Side-chain edits in a minibinder directed at a YdhG-like protein

The target was a bacterial YdhG-like domain-containing protein, possibly a single domain of a longer chain. Its sequence was: MQNVNFSSVGEFLDYLPDNERKIVEILRHIVQDSIPDVKEKLSYNVPYFSRYYRICFIWPAAVPWGKVKLNGVQLGFCNGYLLQDEDDYLEKGNRKQVYSKTFHSVKEIDEALIRSFIYEAVAVDEALHQEKRKTKS

The starting design was a helical minibinder of 71 residues: MSELTPEEQKLYENLRKAYDVMSQAIEKKSPEFKKIAEKFEEALRNPKVGYAELLKKLQEFRKAYRAEKKQ

Predicted structure:
Amino acid sequence: MQNVNFSSVGEFLDYLPDNERKIVEILRHIVQDSIPDVKEKLSYNVPYFSRYYRICFIWPAAVPWGKVKLNGVQLGFCNGYLLQDEDDYLEKGNRKQVYSKTFHSVKEIDEALIRSFIYEAVAVDEALHQEKRKTKS
Amino acid sequence: MSELTPEEQKLYENLRKAYDVMSQAIEKKSPEFKKIAEKFEEALRNPKVGYAELLKKLQEFRKAYRAEKKQ
């Protein structure tokens, strides 16, 4: 069994091959700039980003994901099934809620497009938060 | 008009940034793209337009952006 255990995001970044680190650093910047009051925490040895709930994560192939074979760097949306993706830009895989996009190089990153999905994901997070408060009252 | 909370202000600023970056990325803009982009920008300037409507316009603009980039 592979045992990888990072105590900080810095340690996670230092672990990565150069090509994956470049992609992760760009995606990380985009996510952090796009989400108001964003919280970043390592979960499953990769960074997760939250506001009220978990919104997205960045998963490079170098970090094991159980028995899943990854290729490149994945930006995953925790409630991706709630995003409007008419042209199937996001990849569903075999998950019901998590949709993602896999990047193999920095030139594949369309920052404006990624930001648009992150902004929608923030709106979803806000709506879920408001719905929970309403049912609790 | 009511004051925006810091969170609301950041959300609107993010939508403005998305408009600016996506528009700048398209050098030659079709009439259809220009029309959709213009409607989104107009909504962004109108304080009476709520976030739900702005999000719908972002989704329409994103679709137009992707179509324009495929040329």

The site lay along a target helix bearing A112, L113, S116, F117, Y119, E120, A123 and E126, with D110 just before it and an acidic loop, from Q84 to Y89, alongside. The binder faced this surface with its first and third helices. In each round a script edited the best design so far, called the baseline, and the variant was compared with it. All structures were computed, and every change in binding described here is a prediction rather than a measurement.

Round 1 made the edit V21D in the binder's first helix, where the valine had rested against target A112. Predicted affinity increased greatly, and the variant became the baseline. The aspartate only grazed A112, but binder L11 gained contact with target A123, and binder K17 lost both a salt bridge to target D33 and an approach to the like-charged target R115. The helix may have settled differently, although the aspartate's own contacts did not explain the gain.

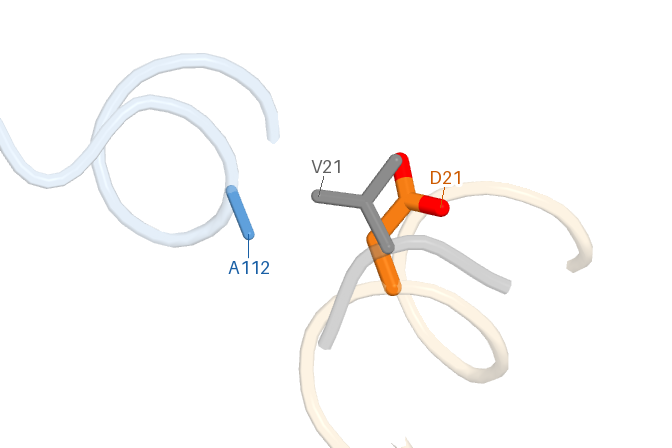
The V21D edit beside target A112, with the old side chain in gray, the new in orange and the target's residues in blue. Dashes in these pictures mark polar contacts in a single prediction; a bond that most other predictions lack is treated as absent in the text.

Round 2 combined E7L+R62N. Binder E7 had lain against the similarly charged target E126, while R62, in the third helix, had contacted target L113 and F117, hydrogen-bonded to the Q84 backbone and formed a salt bridge with E120. The calculation strongly disfavored the pair, which was discarded. The variant could not be placed reliably on the target. Asparagine lacks the reach and charge of arginine, a plausible cause, but neither edit was tested alone.

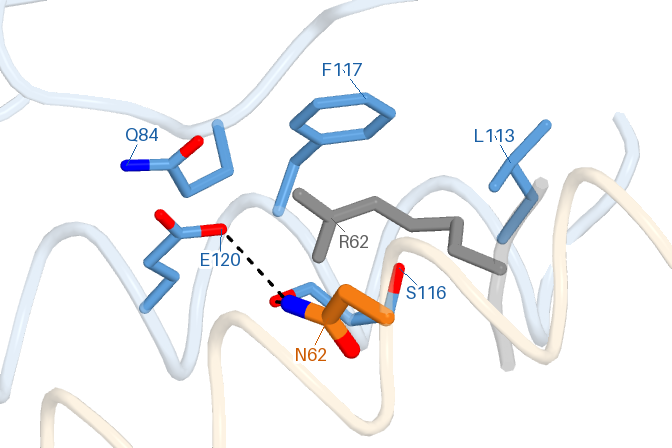
R62N with target Q84, L113, S116, F117 and E120.

In round 3, E7Q+K56E neutralized the glutamate beside target E126 and reversed the charge of a third-helix lysine that had no lasting partner. Computed binding was essentially unchanged, and the baseline stood. Q7 skimmed target R51, Y52 and E126, and E56 skimmed Q84, contacts probably too marginal to matter.

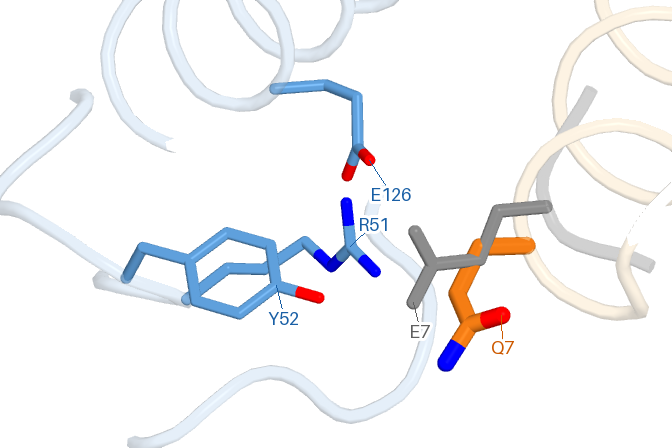
E7Q with target R51, Y52 and E126.

Round 4 tested D20E, lengthening a first-helix aspartate that made no consistent contact with the target. The calculation showed no preference, and the edit was not kept. The glutamate was equally unengaged, as might be expected of a conservative exchange away from the interface, although binder K17 again came near target R115.

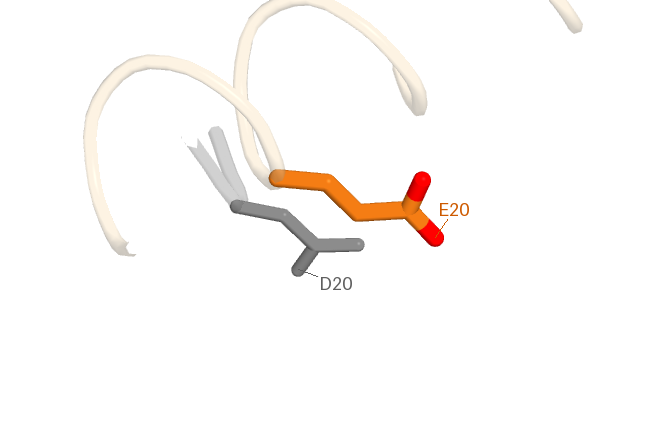
D20E, with no target residue near enough to be drawn.

Round 5 introduced M22Y+Y65H. In the first helix, M22 had lain against target A112 and S116; in the third, Y65 had contacted target L113 and D110 and hydrogen-bonded to the latter. The variant was predicted to bind much more weakly and was set aside. No dependable model of the complex emerged. Crowding at position 22 or shorter reach at position 65 could have been responsible, and this round could not distinguish them.

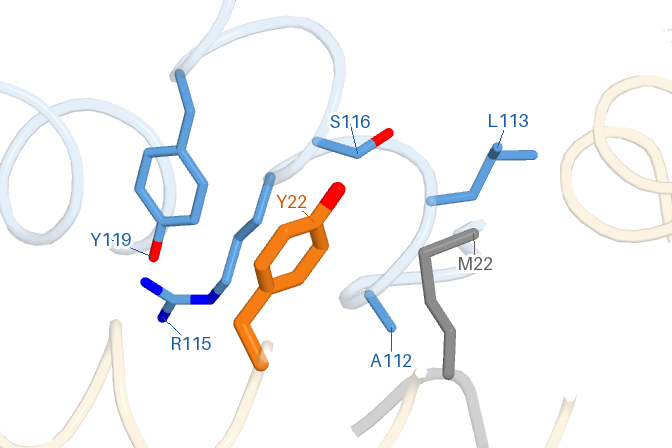
M22Y, superimposed on the baseline pose, with target A112, L113, R115, S116 and Y119.

The edit in round 6, K69I, replaced a lysine near the end of the third helix that only brushed target D110. Computed binding went down, so the lysine stayed. Isoleucine touched D110 just as lightly, while contacts shifted along the first helix, where binder L11 left target A123 and E7 approached the acidic target D37. Removing a positive charge near D110 may have cost an attraction that did not require close contact.

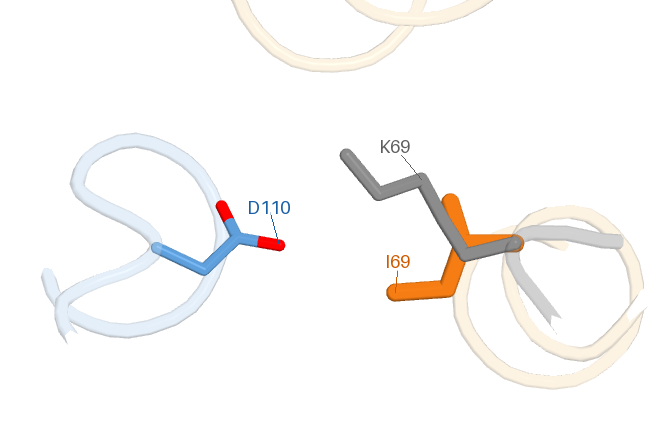
K69I beside target D110.

Round 7 applied Y65N to the tyrosine that lay on target L113 and hydrogen-bonded to D110. Predicted affinity decreased sharply, and the baseline was retained. The binder's placement became uncertain. Asparagine can form hydrogen bonds too, but it was probably too short to reach D110 and offered no ring to cover the leucine.

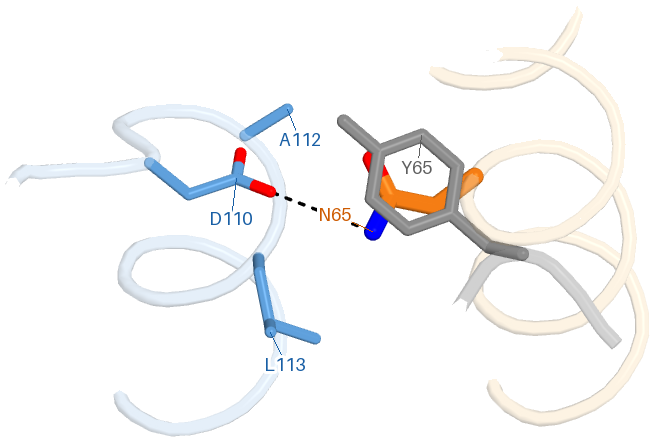
Y65N with target D110, A112 and L113.

Round 8 examined M22Y alone, again replacing the methionine on target A112 and S116. The variant was far inferior by the score and was dropped. It too lacked a trustworthy pose, suggesting that a rigid aromatic ring did not fit where a flexible chain had. This edit was sufficient to account for round 5, leaving the effect of Y65H unknown.

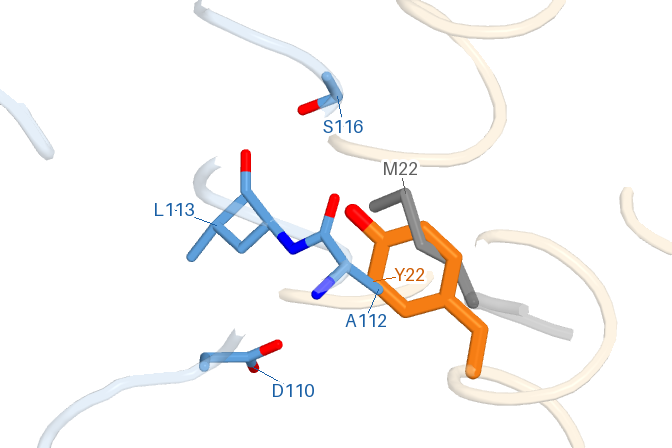
M22Y with target D110, A112, L113 and S116.

Round 9 altered neighbors in the third helix with Q59S+E60K. Q59 had leaned on target Q84 and E86 in the acidic loop, whereas E60 had no persistent contact. The variant was predicted to bind more tightly, and both edits entered the baseline. S59 hydrogen-bonded to the backbone of Q84 and E86, K60 lightly touched E86, and binder R62 gained contact with target S116. A short hydroxyl side chain may have fitted the loop more closely, and the charge reversal may have suited its acidity, but the contributions were not separable here.

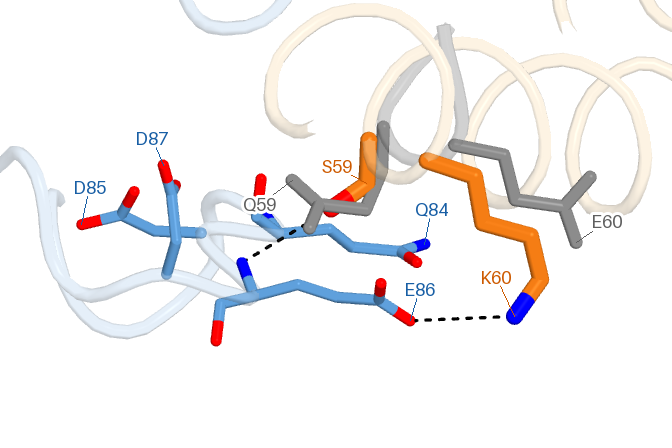
Q59S+E60K with target Q84, D85, E86 and D87.

In round 10, M22L put a branched aliphatic residue in place of the methionine contacting target A112 and S116. Predicted affinity held about level, and methionine was retained. Leucine sat against target A112 and L113. Taken with the tyrosine result, this suggested room for a medium-sized hydrophobic side chain but little more.

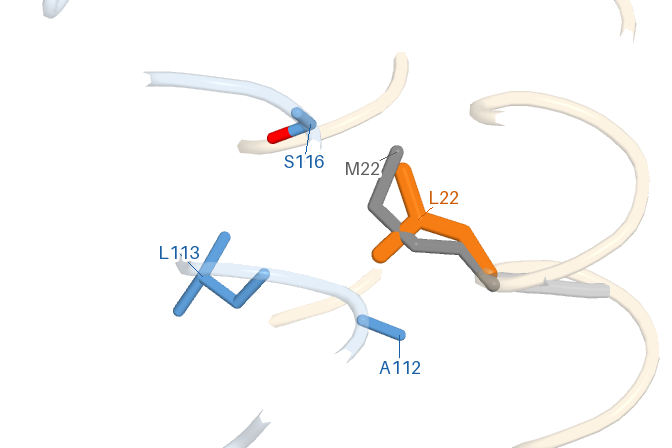
M22L with target A112, L113 and S116.

Round 11 tried A52H at a third-helix alanine that just reached target Q84. The edit was neither favored nor disfavored by the calculation and was not adopted. Histidine found no stable partner, consistent with a peripheral position. Changes elsewhere, including a new salt bridge from binder K69 to target D110 and lost contact between binder M22 and target S116, had no evident net effect.

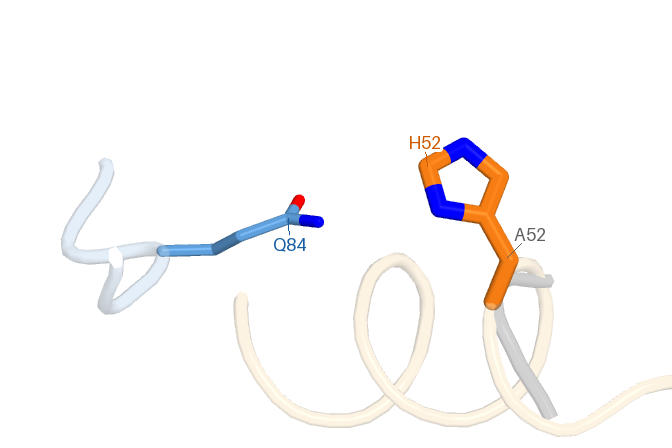
A52H beside target Q84.

Round 12 made the reversion S59Q while leaving K60 in place, removing the serine bonded to the backbone of target Q84 and E86. Computed binding went down steeply, and serine remained in the baseline. Glutamine lay against Q84, D85 and E86 without those hydrogen bonds, and binder R62 lost its packing with target S116. This isolated the serine as important and suggested that E60K alone would not have produced the gain of round 9.

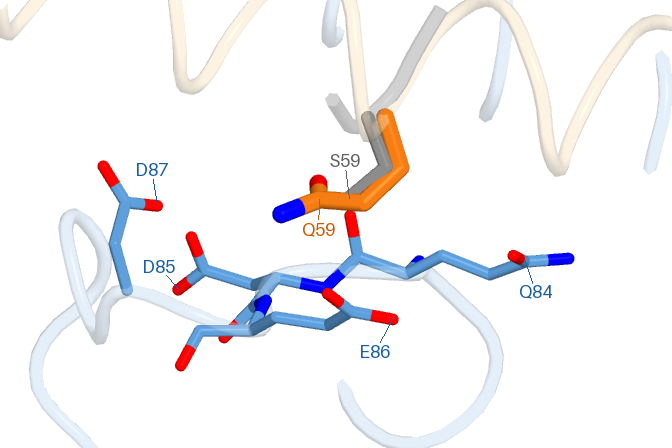
S59Q with target Q84, D85, E86 and D87.

Round 13 turned to the first helix with L11R, where the leucine had contacted target V122, A123 and E126. The calculation favored the edit, and it was carried forward. Arginine kept the contacts with A123 and E126 and added a salt bridge to E126, while binder E7 gained a hydrogen bond to target Y52. Its aliphatic stem probably did much of the leucine's work, with the charged tip complementing the acid.

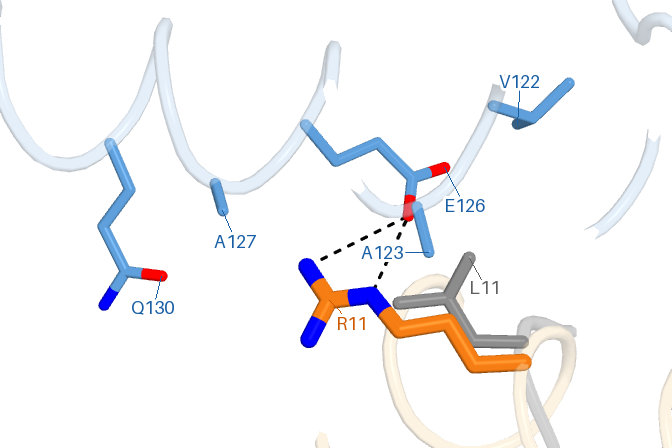
L11R with target V122, A123, E126, A127 and Q130.

Round 14 made the opposite exchange, R66L, in the third helix. This arginine had lain across target D87, Y89 and L113, holding D87 through a salt bridge and a backbone hydrogen bond. Predicted affinity decreased, and the edit was rejected. Leucine touched the same residues but made neither polar interaction, which implied that packing alone was not enough beside the acidic loop.

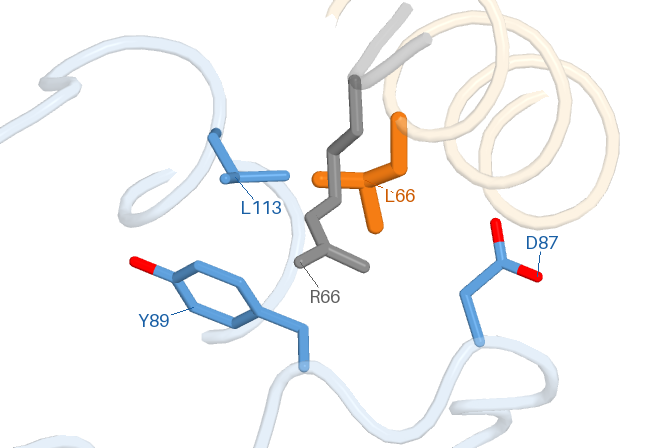
R66L with target D87, Y89 and L113.

In round 15, L55R replaced a third-helix leucine resting on target E120. The variant was about equal to the baseline by the score and did not replace it. Arginine formed a salt bridge with E120 and a hydrogen bond to the target L82 backbone. These additions did not explain the flat result; the cost of desolvating and ordering the side chain may have offset them.

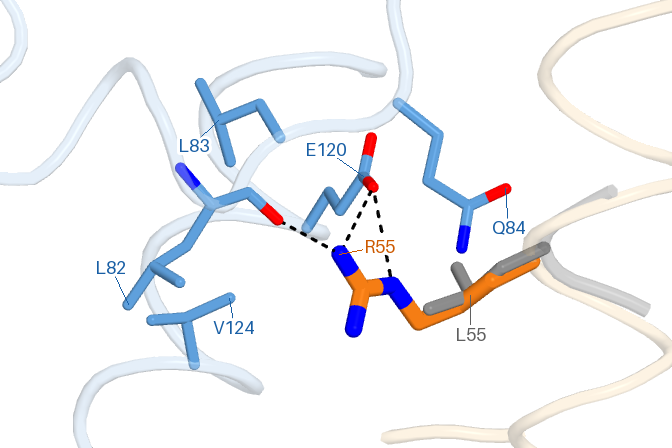
L55R with target L82, L83, Q84, E120 and V124.

Round 16 tested R11I at the arginine that contacted target A123 and paired with E126. The variant was predicted to bind more weakly, so arginine was kept. Isoleucine preserved the packing but not the salt bridge, and binder E7 lost its polar links to target R51 and Y52. Since leucine had also ranked below arginine, positive charge was the likely advantage at this position.

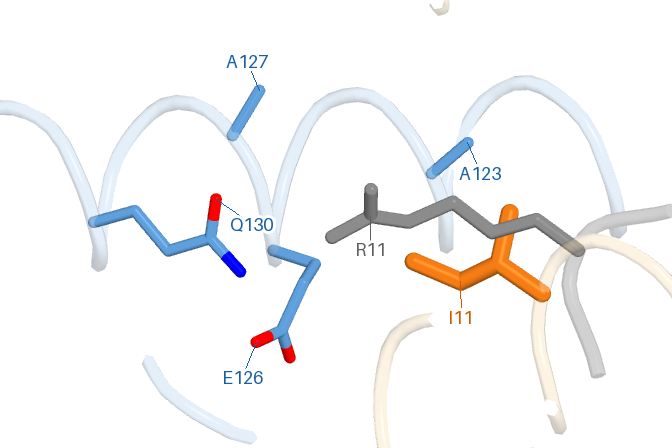
R11I with target A123, E126, A127 and Q130.

Round 17 brought K10R to a first-helix lysine with no regular target partner. Computed binding scarcely moved, and the baseline stood. Arginine reached target P36 but also approached the positively charged target R51, so added packing and repulsion may have cancelled.

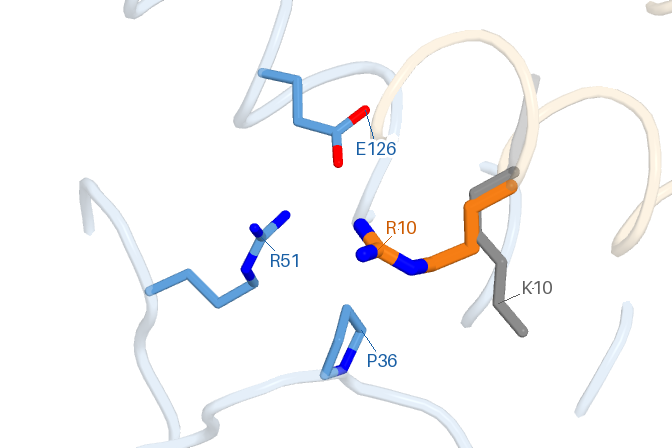
K10R with target P36, R51 and E126.

Round 18 examined K69R, at a lysine that in this baseline formed a salt bridge with target D110. Predicted affinity stayed much the same, and the edit was not taken up. Arginine made the same bridge. Alongside the isoleucine result, this suggested that the charge mattered more than the residue supplying it.

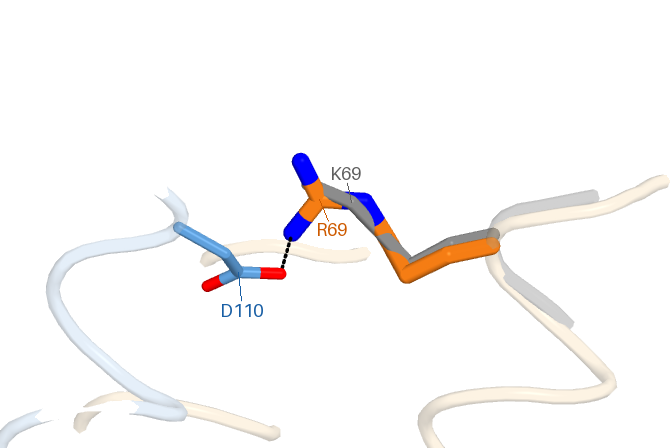
K69R beside target D110.

In round 19, K17E reversed the charge of a first-helix lysine lying against target Y119. The calculation was indifferent, and lysine was retained. Glutamate kept that contact and added a hydrogen bond to Y119, while binder A18 lost its contact with the same tyrosine. The position appeared to tolerate either charge.

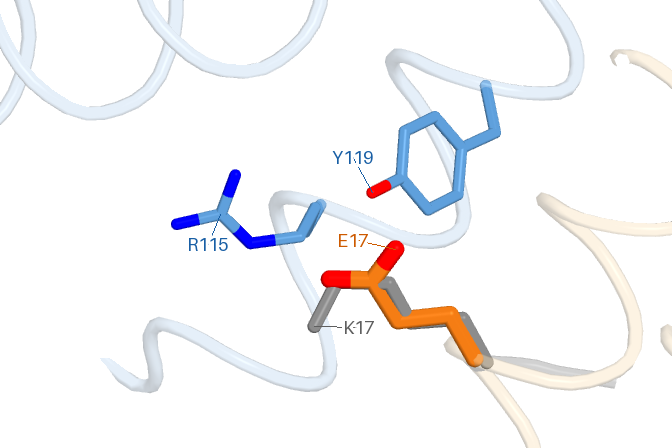
K17E with target R115 and Y119.

The best design overall was the baseline established in round 13, carrying L11R+V21D+Q59S+E60K. It was predicted to bind far more tightly than the starting design, with a confidently modelled interface. Its sequence was: MSELTPEEQKRYENLRKAYDDMSQAIEKKSPEFKKIAEKFEEALRNPKVGYAELLKKLSKFRKAYRAEKKQ

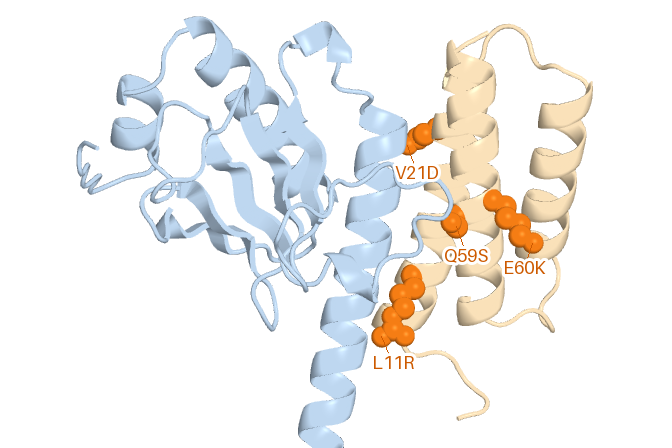
The final complex, with the target in pale blue, the binder in pale orange and the side chains that differ from the start as orange spheres.

Taken together, the predictions favored a binder that covered the target helix closely and met the surrounding acids with complementary polar groups. Binder position 22 called for a medium-sized hydrophobic residue, methionine or leucine, against target A112 and L113, and position 65 for a tyrosine spanning target L113 and D110. Binder R62 linked the target helix to the acidic loop and appeared central, although it was never edited alone. Serine was preferred at position 59, where it could bond to the loop backbone. Positive charge was favored at binder positions 11, 66 and 69, opposite target E126, D87 and D110 respectively, and aspartate was strongly preferred to valine at position 21 for reasons the contacts left unclear.

The predictions argued against a bulky ring at binder position 22, a short polar residue at 65, glutamine at 59, and aliphatic replacements for the basic residues at 11, 66 and 69. The edits tried at positions 10, 17, 20, 52 and 55 left computed binding about where it was, even when they added a hydrogen bond or a salt bridge.